Q: A phenylalanine sits on a strand just after two glycines, with a binder helix lying across it. Whose surface is this?

A: It belongs to the target, a DUF3805 domain-containing protein from Planctomycetota, paired here with a 63-residue minibinder. All structures and effects on binding are computational predictions, not measurements.

Q: The target sequence is: MPATFEALGLKFLYPDNWKIAERASDEGIEGTTFDLPTGGFFSIERARGLASNDELIENIQAAIAKEYGEVEVDPVEMDDALPGEQTVDFRFYYLDLVIVSRLMIARIDDWKFVIQMQAESRDFEANELVMAAILKQIRG

The starting binder, our first incumbent, is: MKKLGSPDDLKGFAKFVVEKQKKRFKFLEDNPEIREAFRKGELDEVSILYYFEYFVYYVFYIS

Would proline in place of binder Leu10 hurt binding?

A: No, it should help, and this mutant becomes the incumbent. Proline keeps leucine's contacts with target Ala51, Glu55, Leu56 and Asn59, while binder Pro7 settles against target Glu45, Ala47 and Leu56. A rigid residue near the start of helix 1 may organize the preceding loop.

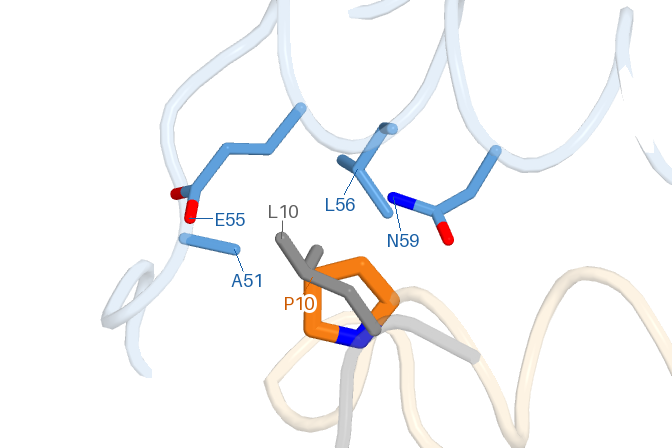
Proline (orange) in place of Leu10 (gray), with target Ala51, Glu55, Leu56 and Asn59 (blue). The close-ups each come from a single predicted structure, whose polar contacts are dashed; some don't hold up in repeat predictions, and the text doesn't count them.

Q: Is tyrosine in place of Phe13 deleterious?

A: No, it is predicted to be neutral, so phenylalanine stays. Both rings rest on target Glu45, Ile60 and Val114. Tyrosine adds a hydrogen bond to Glu45, perhaps only repaying the cost of removing its hydroxyl from water.

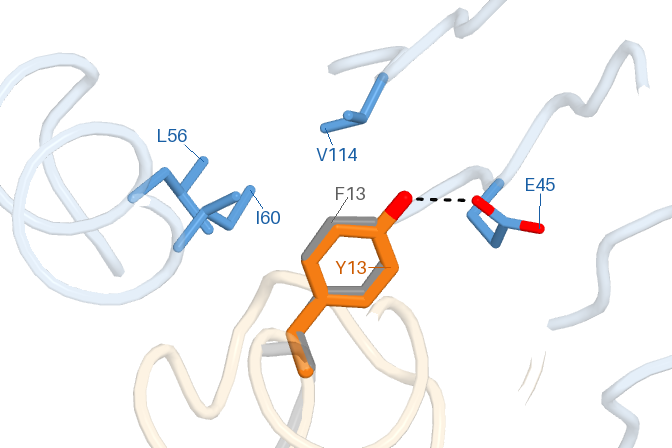
Tyrosine in place of Phe13, with target Glu45, Ile60 and Val114.

Q: With glutamine in place of Ser6, arginine in place of Lys11 and tyrosine in place of Phe38, does binding match, exceed or fall short of the incumbent's?

A: It is predicted to fall far short, and all three are dropped. Ser6 and Lys11 only graze the target, whereas Phe38 nestles among target Thr38, Leu97, Glu120 and Asp123. The mutant cannot be placed reliably, and no single mutation can be blamed.

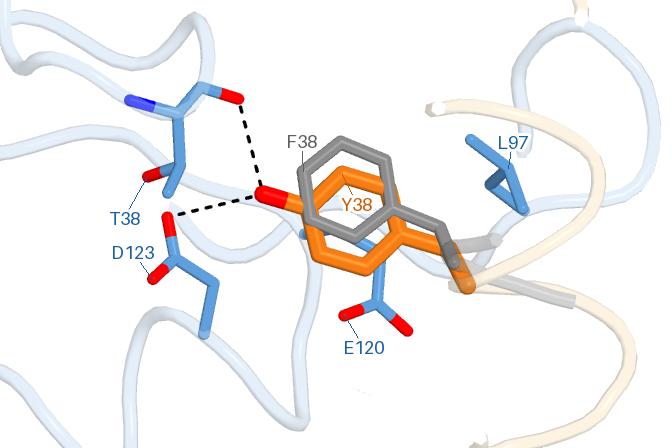
Tyrosine in place of Phe38, with target Thr38, Leu97, Glu120 and Asp123.

Q: Does glutamate in place of Phe60 improve affinity?

A: No, predicted affinity is steady, and the incumbent stands. Glutamate gives up the ring's contacts with target Ala133 and Lys136, suggesting that they contribute little.

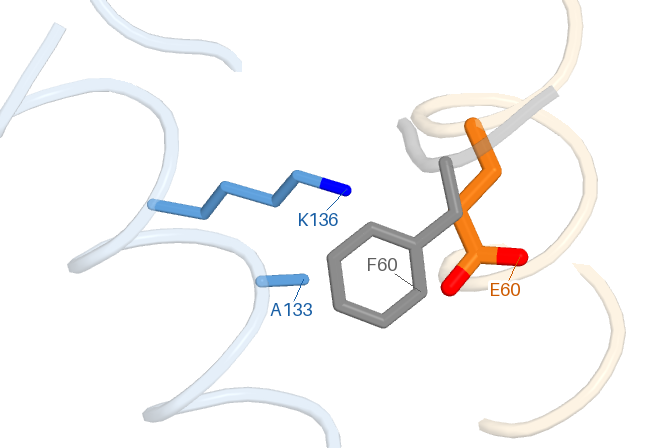
Glutamate in place of Phe60, with target Ala133 and Lys136.

Q: Would asparagine in place of Phe52 make a stronger or weaker binder?

A: Stronger, as modelled, and it carries forward. Asparagine still touches target Val130 and adds hydrogen bonds to target Asn127 and the Ala126 backbone. Its amide seems to satisfy polar groups that a phenyl ring cannot.

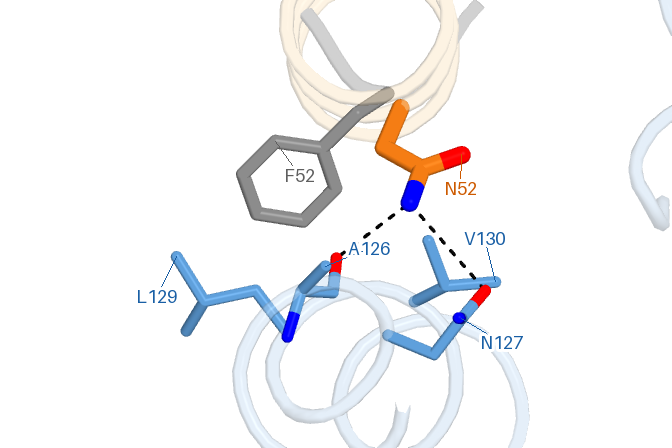
Asparagine in place of Phe52, with target Ala126, Asn127 and Val130.

Q: Would proline in place of Asp44 hurt?

A: No, it is predicted to help greatly, and it joins the incumbent. The aspartate has no lasting target contact, while proline meets target Asp123. That contact comes and goes in the models, so stiffening the loop before helix 3, or removing a negative charge near Asp123, may matter more.

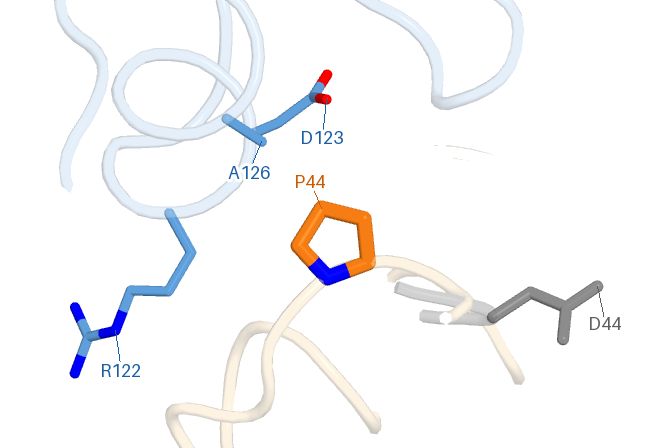
Proline in place of Asp44, the old binder overlaid on the new pose, with target Arg122, Asp123 and Ala126.

Q: Is isoleucine in place of Phe55 deleterious?

A: Yes, by prediction, so phenylalanine stays. Its ring spans target Pro2, Leu13, Tyr14, Pro15, Val130 and Ile134. Isoleucine loses Leu13, Val130 and Ile134, apparently too short to fill this hydrophobic pocket.

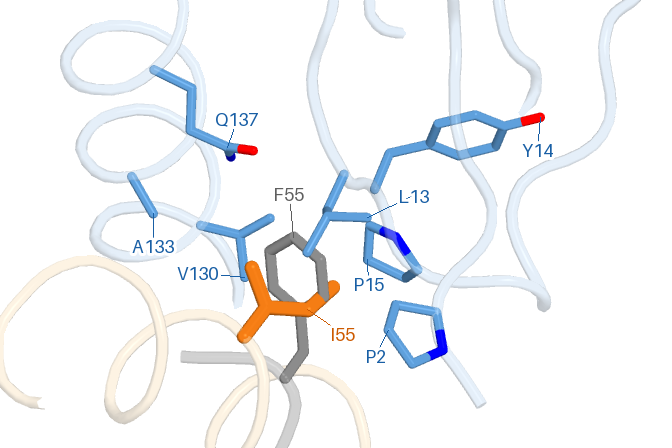
Isoleucine in place of Phe55, with target Pro2, Leu13, Tyr14, Pro15 and Val130.

Q: Does serine in place of Ile48 retain, exceed or fall short of the incumbent's binding?

A: It should retain it, and is not adopted. Isoleucine leans on target Pro37, whereas serine just brushes target Asn17, so hydrophobic bulk seems dispensable here.

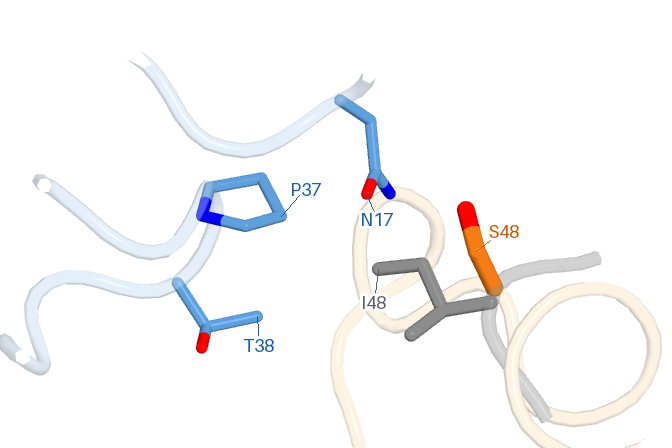
Serine in place of Ile48, with target Asn17, Pro37 and Thr38.

Q: Does affinity improve with glutamate in place of Leu4, histidine in place of Arg24 and leucine in place of Arg35?

A: Yes, predicted affinity improves, and all three carry forward. Binder position 4 loses a faint touch on target Ile29. In helix 1, Arg24's salt bridges to target Glu22 and Asp35 and its contact with Phe41 disappear. Histidine instead lies against target Gly39, Gly40 and Ala119 and hydrogen-bonds to Gln118. In helix 2, Leu35 keeps target Leu97 and adds Leu95. Closer packing may explain the gain, but the credit belongs to the set.

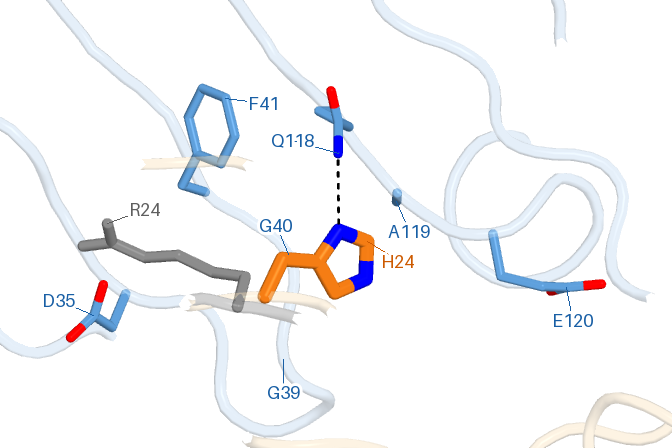
Histidine in place of Arg24, with target Asp35, Gly39, Gly40, Phe41, Gln118 and Ala119.

Q: Is the binder stronger or weaker with tyrosine in place of Arg39?

A: Neither, as computed, so arginine stays. Tyrosine loses the salt bridge to target Asp96 but preserves the contact with target Leu97 and the hydrogen bond to the Leu95 backbone.

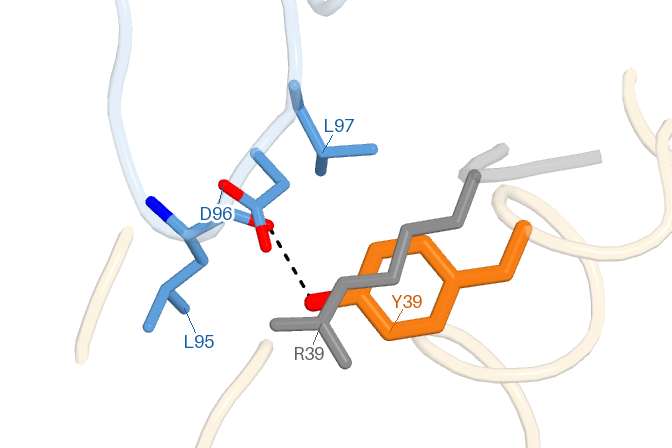
Tyrosine in place of Arg39, with target Leu95, Asp96 and Leu97.

Q: Would glutamine in place of Arg39 hurt?

A: No real effect is expected, and the incumbent stands. Glutamine also keeps target Leu95 and Leu97 while losing Asp96, so the positive charge appears optional.

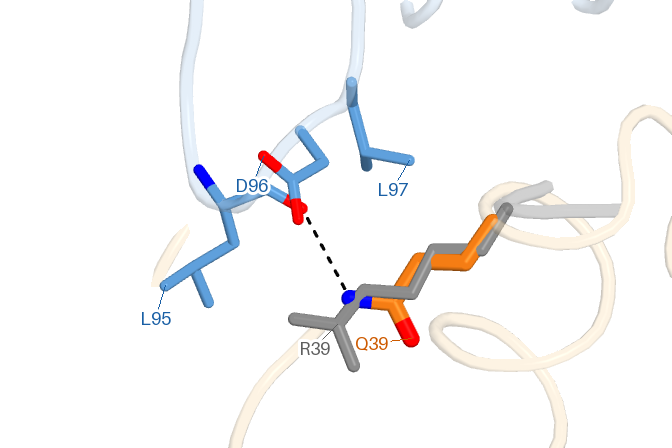
Glutamine in place of Arg39, with target Leu95, Asp96 and Leu97.

Q: Is glutamine in place of His24 deleterious?

A: Yes, modelled binding weakens, so histidine stays. Glutamine keeps target Gly39, Gly40 and the hydrogen bond to Gln118, but loses Ala119. The flat ring probably fits here better than a flexible amide.

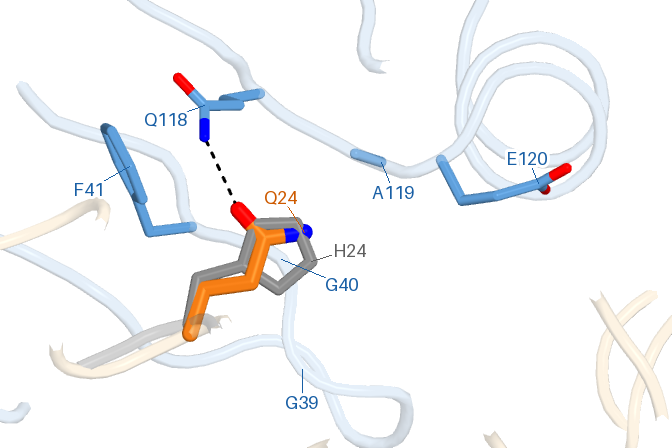
Glutamine in place of His24, with target Gly39, Gly40, Gln118 and Ala119.

Q: Does arginine in place of Lys23 match, beat or trail the incumbent?

A: It is predicted to match it, and lysine remains. Either forms a salt bridge with target Asp35, so the larger group seems to add little.

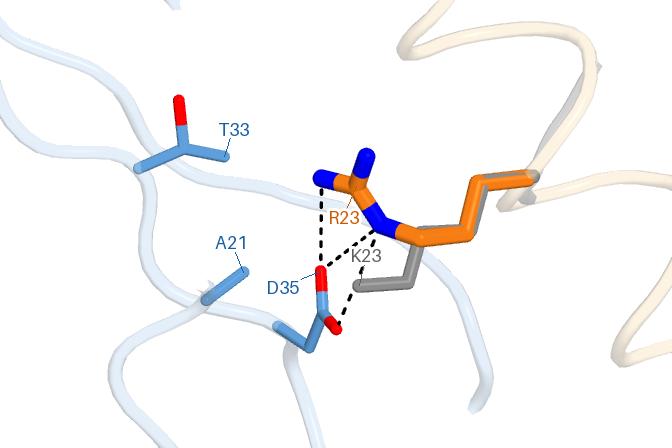
Arginine in place of Lys23, with target Ala21, Thr33 and Asp35.

Q: Does isoleucine in place of Val18 improve affinity?

A: No, computed affinity holds level, so valine stays. Both touch Ala63 and Glu67 on a target helix, and isoleucine also reaches Ile64 without evident benefit.

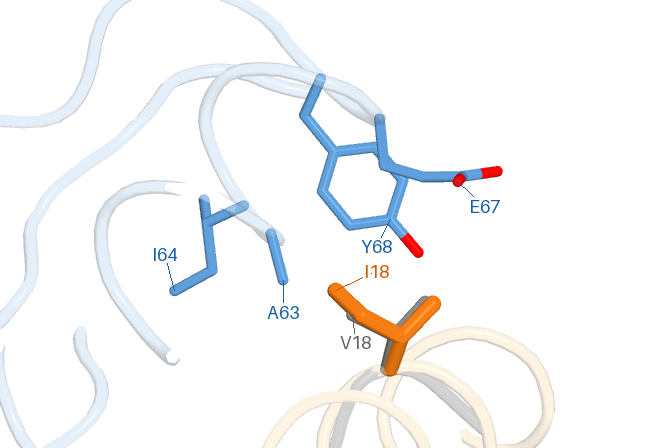
Isoleucine in place of Val18, with target Ala63, Ile64 and Glu67.

Q: Would aspartate in place of Leu49 give a stronger or weaker binder?

A: Weaker, by prediction, and it is dropped. Leucine covers target Ala126, which aspartate scarcely reaches, and binder Leu43 loses that alanine too. A charge probably suits this small nonpolar patch poorly.

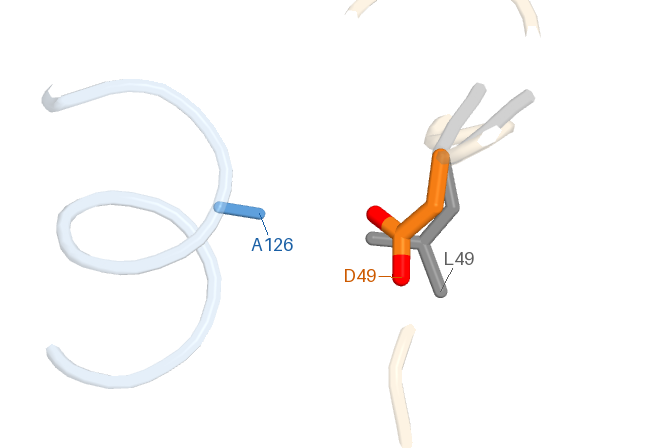
Aspartate in place of Leu49, with target Ala126.

Q: Would tryptophan in place of Phe38 hurt?

A: Yes, it is predicted to hurt, so phenylalanine stays. Tryptophan keeps target Thr38, Leu97, Glu120 and Asp123, and adds a backbone hydrogen bond to Arg122. Binder Phe25 and Leu28 lose target Leu95, but they also do so in the neutral Gln39 mutant. The contacts leave the drop unexplained, though crowding is plausible.

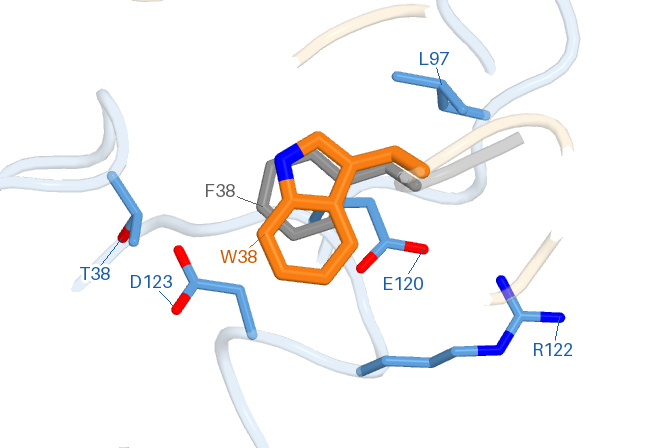
Tryptophan in place of Phe38, with target Thr38, Leu97, Glu120, Arg122 and Asp123.

Q: Is tryptophan in place of Phe60 deleterious?

A: No, it is modelled as neutral and is not kept. It touches target Lys136 but loses Ala133, again suggesting a tolerant position.

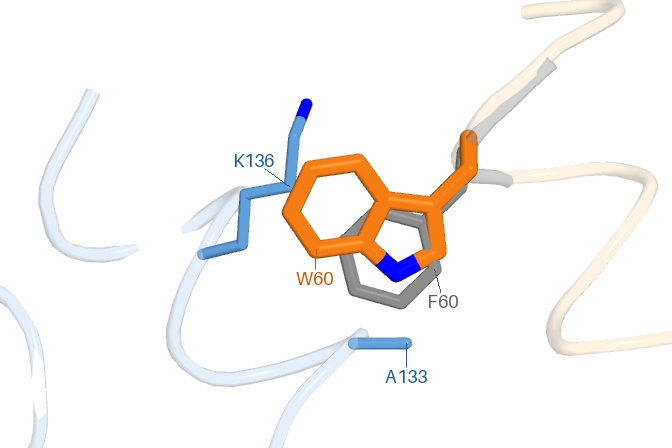
Tryptophan in place of Phe60, with target Ala133 and Lys136.

Q: Which design ranks best overall?

A: The one carrying Glu4, Pro10, His24, Leu35, Pro44 and Asn52. It is predicted to bind far better than the start, with a confidently modelled interface: MKKEGSPDDPKGFAKFVVEKQKKHFKFLEDNPEILEAFRKGELPEVSILYYNEYFVYYVFYIS

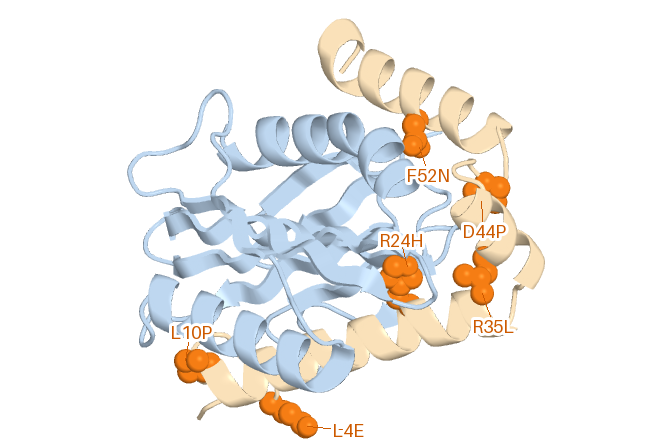
The final complex, target pale blue and binder pale orange, with side chains that differ from the start as orange spheres.

Q: What does this target want from a binder?

A: The predictions favor phenylalanine at binder position 55, filling the pocket by target Leu13 and Ile134, and at 38, beside target Leu97. They favor binder Leu49 over target Ala126, and compact hydrogen-bonding side chains elsewhere: His24 facing target Gln118, and Asn52 facing target Asn127. Prolines suit binder positions 10 and 44, while 39, 48 and 60 appear tolerant. The predictions argue against isoleucine at 55, tryptophan at 38, aspartate at 49 and glutamine at 24, and against assuming that an added contact raises predicted affinity.